# Reading a minibinder interface, mutation by mutation

The target is a Streptomyces protein with a bifunctional DNA primase/polymerase N-terminal domain, possibly shown only in part: MREILGRRRRRKLRRSERPAPPGTALTCATAWQWPVLPGVGLTTAGHDPAPGPGRSCACPDPECVVPGAHPFDPGLLAATTDARMVRWWWQIRPTAPVLLATGGSAPCALSLPALAGARALVALDRMGVRLGPVVATPTRWSLLVTPYSLERLGELLYAKDRVPASLRFHGDGGYLVLPTSQTGAGEVRWEREPVTGRDGRPWLPDVETVLDALVVASSGAPGGGSRLAY

The starting design is a 76-residue minibinder: MSEEEYREILEEFLREVEEYRKEFGGEFDDEFREFLEFLKEQIEKGYSLEQLKSLRKSFMQYVKEKMKEIEERKKQ

Computed backbone of the complex, before any changes:
């Protein structure tokens, strides 16, 4: 038991070892009370698998820039924590991406380009800052944080001289694709896995504890760190 | 949301169920009953009319897709 768990904990899970979308969706909705909905998904059919670039979006937009990875029937407003609806959804579409509806009482997230994300995590680790879950795609990393109001976020950002456009905020009215999901941009994985506490929910940092490092890392400027001397 | 708007969404669902039962029978009666309970619970939680309509549409899509699977299985 210990060796198996240790190996899984120390290395990122391989695709075949990762929880499937239905199980992920149920855990998120019920144990974690994170509202979820299925993403639109890709067009690959059961007995007509598309070769190579067959990962086109199932939505009607031929120029979709987020293939498979967005709400589309159901829309974002259908997000729920109710196991019945989650089971109905994933019973029909067991490979549908799992989307977290961010904001309200649900987690928020800050996302940035993957290389900047890697620099930020190194900086935060060196500062001794505890991190929550971190979602990774080939191009972007997203750090989950406790919910914040738009007003509070505005206050924090106003205190900054510059906030790079590459740093994005997922809150009320937003969403985030969660790991084990398959999207047109590739596989979504945990860079930092959720660690649950006594309440059975993942621990999350406050946005204030991570924001400065994310701003520095997102700027891409070599001198950005000197402005954030704390 | 007004009581009349809540009544309207429930009545629309029941009409959809009746139309389904006329065409396909009672195969999903248990699921329809369970979804009605779910809708009433979301109404008590204060879900908006848009949220309730989206959930109802999504559930009816589940029923349609499930029936399609049953029909495909019969062809095998």
């Amino acid at each position: 038991m210990r060796e198996i768990l240790g190996r899984r904990r120390r290395r990122k899970l391989r695709r075949s070892e990762r929880p499937a979308p239905p199980g992920t969706a149920l855990t998120c909705a019920t144990a974690w009370q994170w509202p979820v909905l299925p993403g639109v998904g890709l067009t690959t059919a059961g007995h007509d698998p598309a070769p190579g670039p067959g990962r086109s979006c199932a939505c009607p937009d031929p120029e979709c820039v987020v293939p498979g990875a967005h709400p589309f029937d159901p829309g974002l407003l259908a997000a729920t924590t109710d196991a019945r609806m989650v089971r109905w959804w994933w019973q029909i579409r067991p490979t549908a991406p799992v989307l977290l509806a961010t904001g309200g009482s649900a987690p928020c997230a800050l996302s940035l380009p993957a290389l900047a994300g890697a620099r930020a995590l190194v900086a935060l680790d060196r500062m001794g800052v505890r991190l929550g879950p971190v979602v990774a795609t080939p191009t972007r990393w997203s750090l989950l944080v406790t919910p914040y109001s738009l007003e509070r976020l505005g206050e924090l950002l106003y205190a900054k001289d510059r906030v790079p456009a590459s740093l994005r905020f997922h809150g009320d009215g937003g969403y985030l694709v969660l790991p084990t999901s398959q999207t047109g941009a590739g596989e979504v994985r945990w860079e930092r896995e959720p660690v649950t506490g006594r309440d059975g929910r993942p621990w999350l940092p406050d946005v204030e504890t991570v924001l400065d490092a994310l701003v520095v890392a997102s700027s891409g400027a070599p001198g950005g760190g000197s402005r954030l001397a704390y | 949301m007004s009581e009349e708007e809540y009544r309207e969404i429930l009545e629309e669902f029941l009409r959809e169920v009746e139309e389904y039962r006329k065409e396909f029978g009672g195969e999903f009666d248990d699921e329809f009953r369970e979804f009605l309970e779910f809708l009433k619970e979301q109404i008590e939680k204060g879900y908006s009319l848009e949220q309730l309509k989206s959930l109802r549409k999504s559930f009816m899509q589940y029923v349609k897709e499930k029936m399609k699977e049953i029909e495909e299985r019969k062809k095998q």

The site combines the target's nonpolar L77, A78, M85, W88, W89 and I92 with its charged D73, D82 and R84. The binder meets it with helices 2 and 3. All structures and binding effects here come from prediction, not from experiment. Each step mutates the baseline, meaning the best design so far.

## 1. F38E, L55I, K57Q, E65L

Together these mutations make the modelled interaction far weaker, with no reliable pose. In the baseline, binder F38 lies against target D82, R84 and M85, so a glutamate there would put negative charge beside an aspartate and a methionine. K57Q also removes the charge that pairs with target D73. Either could hurt.

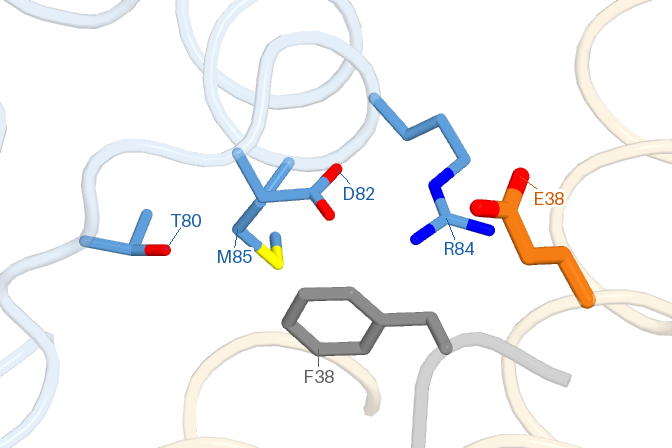
F38E near target D82, R84 and M85, overlaid on the earlier pose, with the old side chain gray, the new one orange and target residues blue. In every panel, a dashed line is a polar contact in that particular model; the text counts only contacts that most of the models share.

## 2. E31V, Q51R, Y62F, E69R

Predicted affinity is higher, and this becomes the baseline. Binder V31 packs against target W88, which the glutamate only grazed. The long arginines reach the target's backbone, R51 hydrogen-bonding to L77 and A79, and R69 to I92. Binder F62 gives up the tyrosine's hydrogen bond to target Q91 but stays against W88 and I92. The added contacts plausibly explain the gain, though no mutation is isolated.

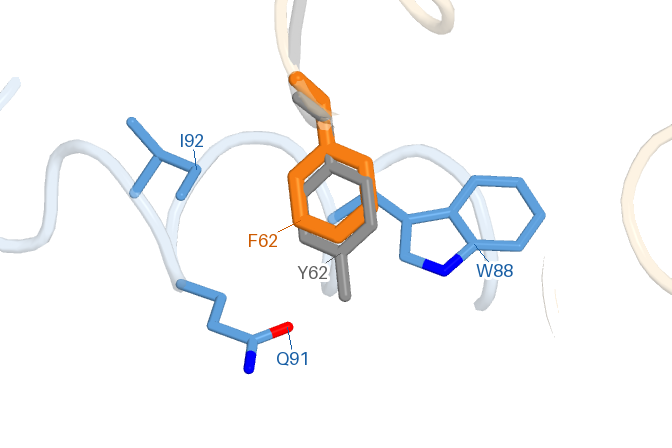
Y62F beside target W88, Q91 and I92.

## 3. S54A, S58A

The pair is predicted to be deleterious. Binder A54 gains packing on target L77 and A78, but A58 merely touches target W89, where the serine made a hydrogen bond. Binder R51 also loses its bond to the L77 backbone. The extra nonpolar contact may not repay those losses.

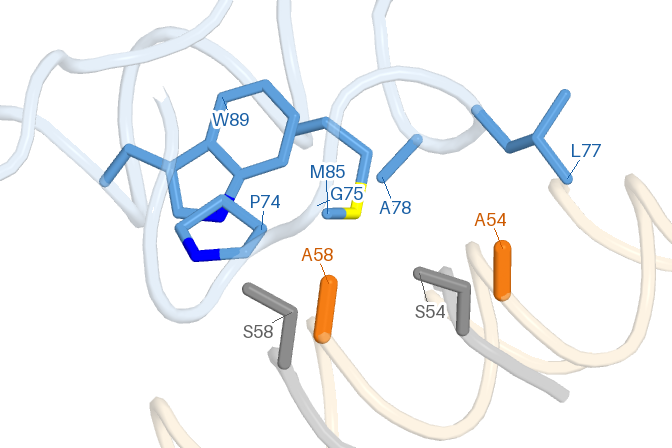
S58A and S54A with target L77, A78 and W89.

## 4. E34D, F35M, Y47K, F62H

This variant is far inferior by the score and has no trustworthy pose. Binder E34, F35 and F62 all rest on target W88 in the baseline. Shortening the first, removing the second's ring and making the third more polar probably undermines the packing around that tryptophan.

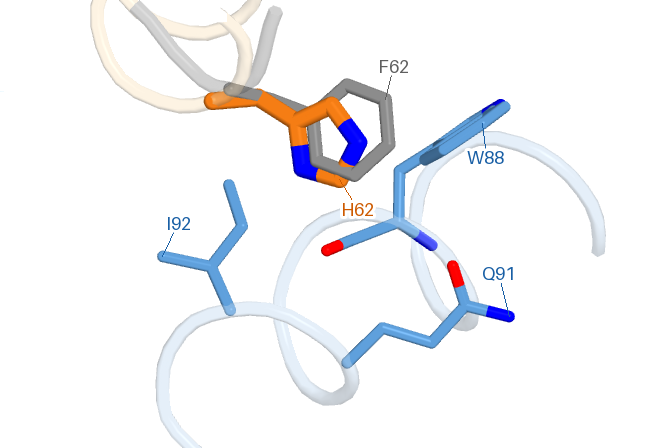
F62H next to target W88, Q91 and I92.

## 5. F38I, K66L

Predicted affinity is much lower. Binder I38 keeps the phenylalanine's partners, target D82, R84 and M85, and adds W88. Binder L66 touches target I92 just as the lysine did. These contacts don't account for the drop.

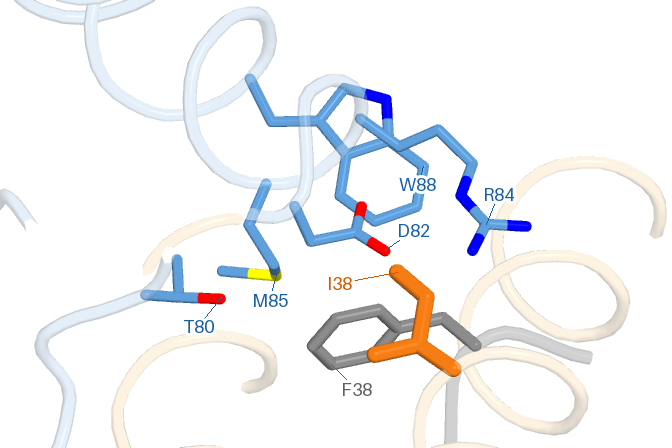
F38I among target D82, R84, M85 and W88.

## 6. E34H, F35Y, Y47A, L55W

The set is predicted to be neutral, so the baseline stays. Binder W55 keeps the leucine's packing on target A78, M85 and W89 and adds a hydrogen bond to the A78 backbone. However, binder H34 loses touch with target R84, V31 leaves target W88, and K66 and R69 stop packing on target I92. Gains and losses may cancel.

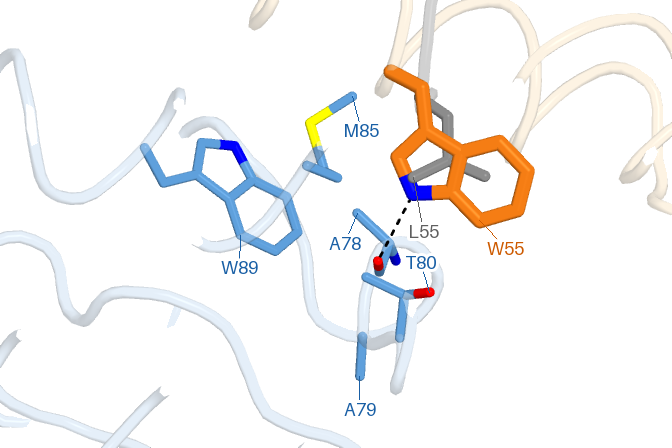
L55W with target A78, M85 and W89.

## 7. F38Y, R51F, F62L, R69W

The design is predicted to bind far more weakly, and its placement is uncertain. Replacing both binder arginines with aromatics removes the groups that bonded to the target backbone at L77, A79 and I92. That is a plausible cause, although the added hydroxyl at binder position 38 and the lost ring at 62 could contribute.

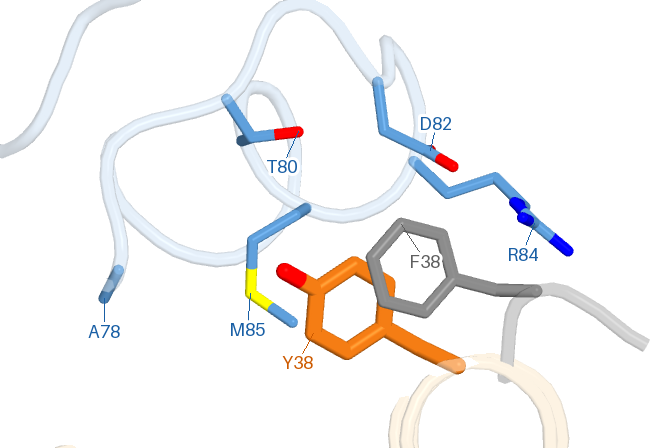
F38Y near target D82, R84 and M85.

## 8. E41Q, S58V, K66V, R69M

The modelled interaction gets much weaker, leaving no dependable pose. Binder Q41 would relieve the repulsion from target D82 but forfeit the salt bridge to R84. The binder's V58 and M69 side chains cannot reproduce the hydrogen bonds to target W89 and I92. Valine is also a poor helix former, so two in helix 3 may add to the cost.

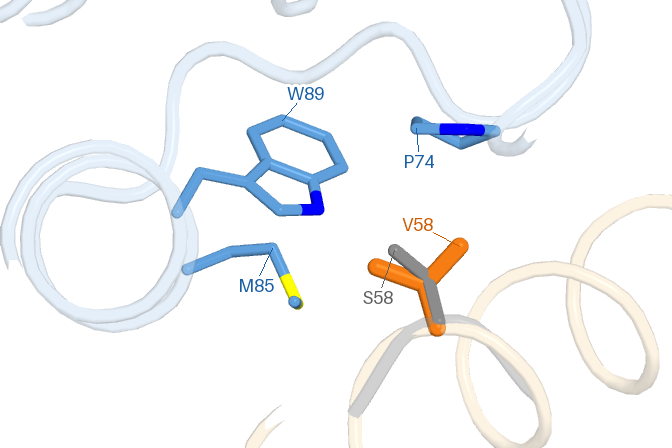
S58V by target P74, M85 and W89, overlaid on the earlier pose.

## 9. F38I, S54A

Predicted affinity is essentially unchanged, and neither mutation is kept. Binder I38 trades target M85 for W88, while binder F35 and F59 pick up M85. Binder A54 packs on target L77 and A78, but its neighbours E50, R51 and L55 each lose a contact there. Since I38 is tolerated here, K66L becomes the likelier culprit in step 5.

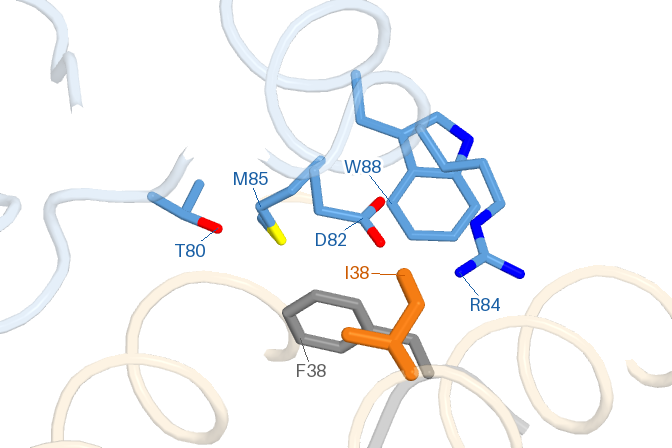
F38I with target D82, R84, M85 and W88.

## 10. E34R, E41D, E50L, R51Q

These mutations are predicted to be strongly deleterious, and no clear pose emerges. Binder R34 would bring positive charge up to target R84, while the shorter D41 may struggle to reach that arginine. R51Q restores a residue that lacked the backbone hydrogen bonds in the starting design. Their separate effects are unknown.

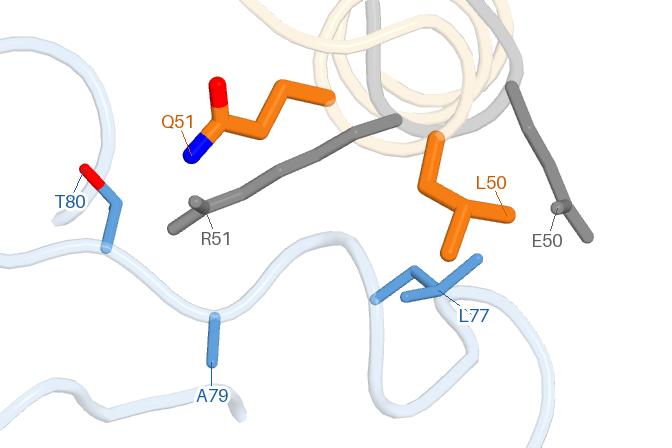
R51Q and E50L near target L77, A79 and T80, overlaid on the earlier pose.

## 11. K57R, F59W

By the score, this pair is far inferior. Although arginine preserves the charge, binder R57 makes no stable target contact, and the salt bridge to target D73 disappears. Binder W59 stays on target W88 and adds M85. The lost bridge or the bulkier ring could be responsible, so even conservative swaps deserve caution.

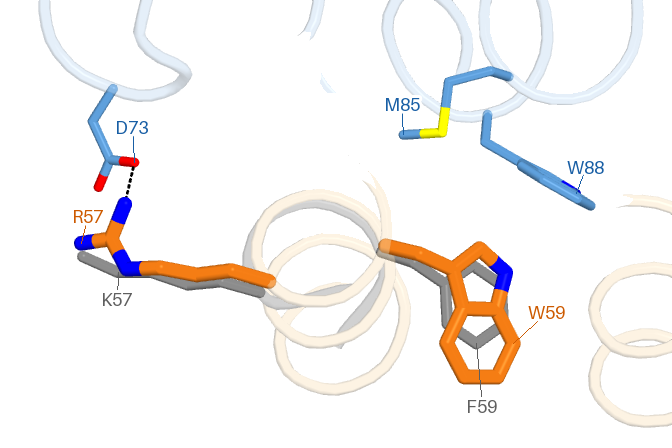
F59W and K57R with target D73, M85 and W88.

## 12. E50M, F59M, F62L, K66Y

Predicted affinity is far lower. Binder M59 touches target M85 instead of W88, and binder V31 leaves W88 too. The binder's M50 and Y66 only brush target L77 and I92, respectively. Binder L62 adds target W89, but losing two aromatic rings beside W88 may matter more.

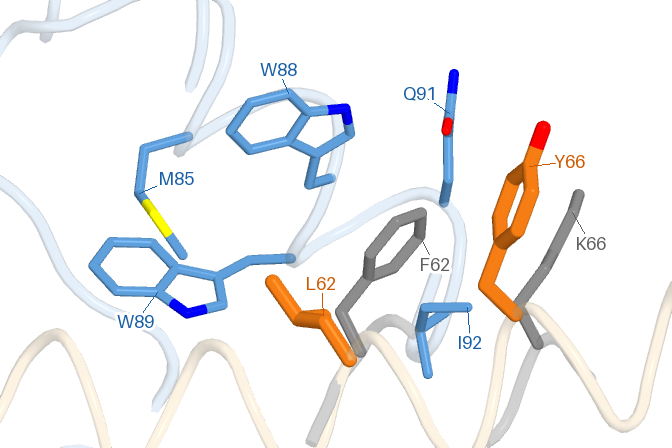
F62L and K66Y near target W88, W89 and I92.

## 13. F38N, E41K, Q61L, E65D

The modelled interaction becomes far weaker, with no convincing pose. Binder N38 would put a small polar group against target M85, and K41 would face R84 with like charge, though it could suit D82. Binder L61 cannot make the glutamine's hydrogen bond to target D73, and D65 has less reach toward I92. Any of these might contribute.

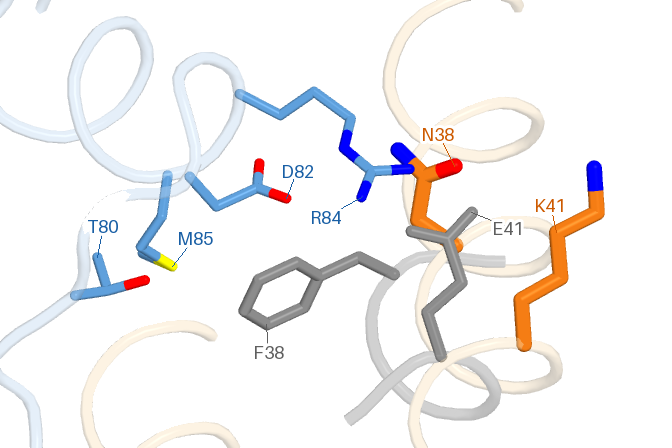
F38N and E41K by target D82, R84 and M85, overlaid on the earlier pose.

## 14. F38I, Y47A

This design is predicted to bind more tightly and becomes the baseline. Binder I38 touches target D82, R84, M85 and W88, F35 gains M85, and E37 forms a salt bridge with R84. Binder A47, in a loop, gives up only a glancing contact with target T80, while E50 and L55 lose L77 and M85, respectively. Both mutations appeared earlier without a gain, so the benefit may depend on the combination.

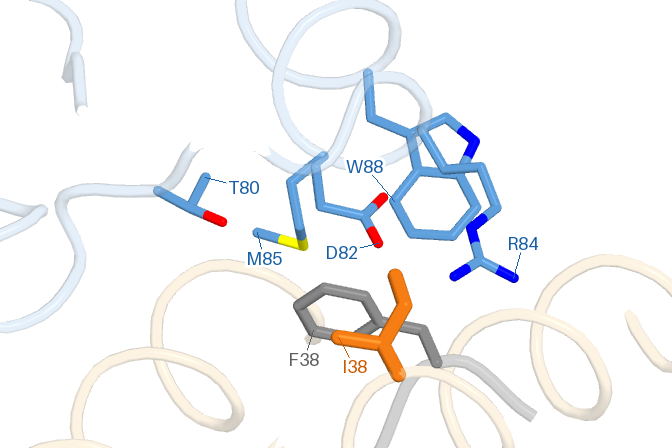
F38I against target D82, R84, M85 and W88.

## 15. Q42N, S54A, R56V, K66L

The modelled interaction gets weaker. Binder positions 42 and 56 have no lasting target contact before or after, though asparagine and valine may suit their helices less well. Binder A54 packs as the serine did, while L66 only skims target Q91 and I92. This adds to the suspicion of K66L without isolating it.

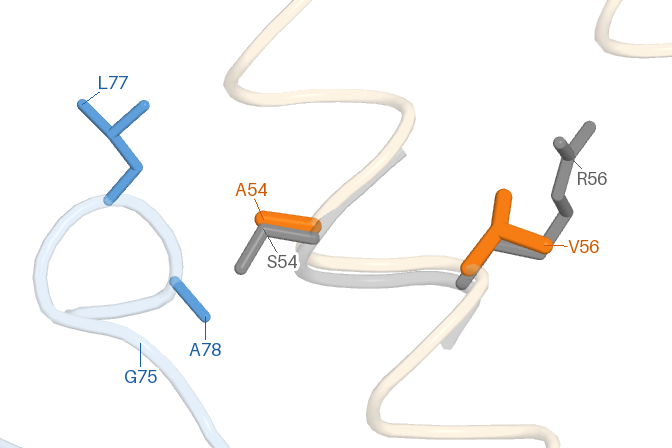
S54A and R56V with target G75, L77 and A78.

## What this target wants

The best design comes from step 14 and carries E31V, F38I, Y47A, Q51R, Y62F and E69R. It is superior to the start by the score, with a confidently predicted interface: MSEEEYREILEEFLREVEEYRKEFGGEFDDVFREFLEILKEQIEKGASLERLKSLRKSFMQFVKEKMKRIEERKKQ

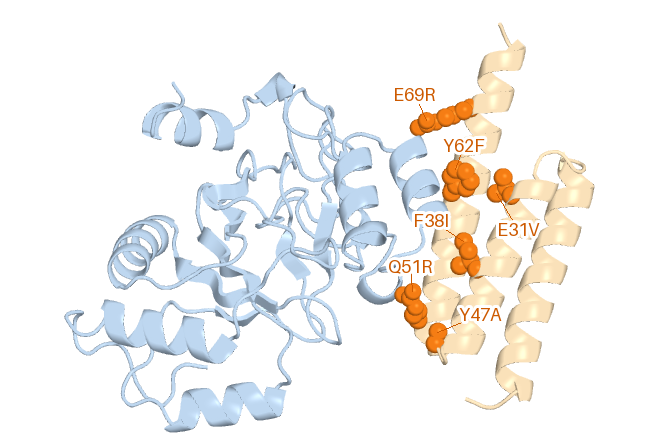
The final complex, with the target pale blue, the binder pale orange and side chains that differ from the start as orange spheres.

The predictions favor a nonpolar cluster around target W88 and M85, built from binder V31, F35, I38, F59 and F62, with L55 on target A78. Position 38 accommodates phenylalanine or isoleucine, while every variant with a polar group there scores far worse.

Around that cluster, they favor specific polar partners: binder E37 and E41 for target R84, K57 for D73, and S58 for W89. Binder R51 and R69 bond to the target backbone at either end of the site, and K66 lies along target I92.

The changes to avoid are replacing those polar residues with hydrophobic ones, putting positive charge beside target R84, and removing the rings at binder positions 59 and 62. Every step changes several residues at once, so these preferences remain inferences from combinations.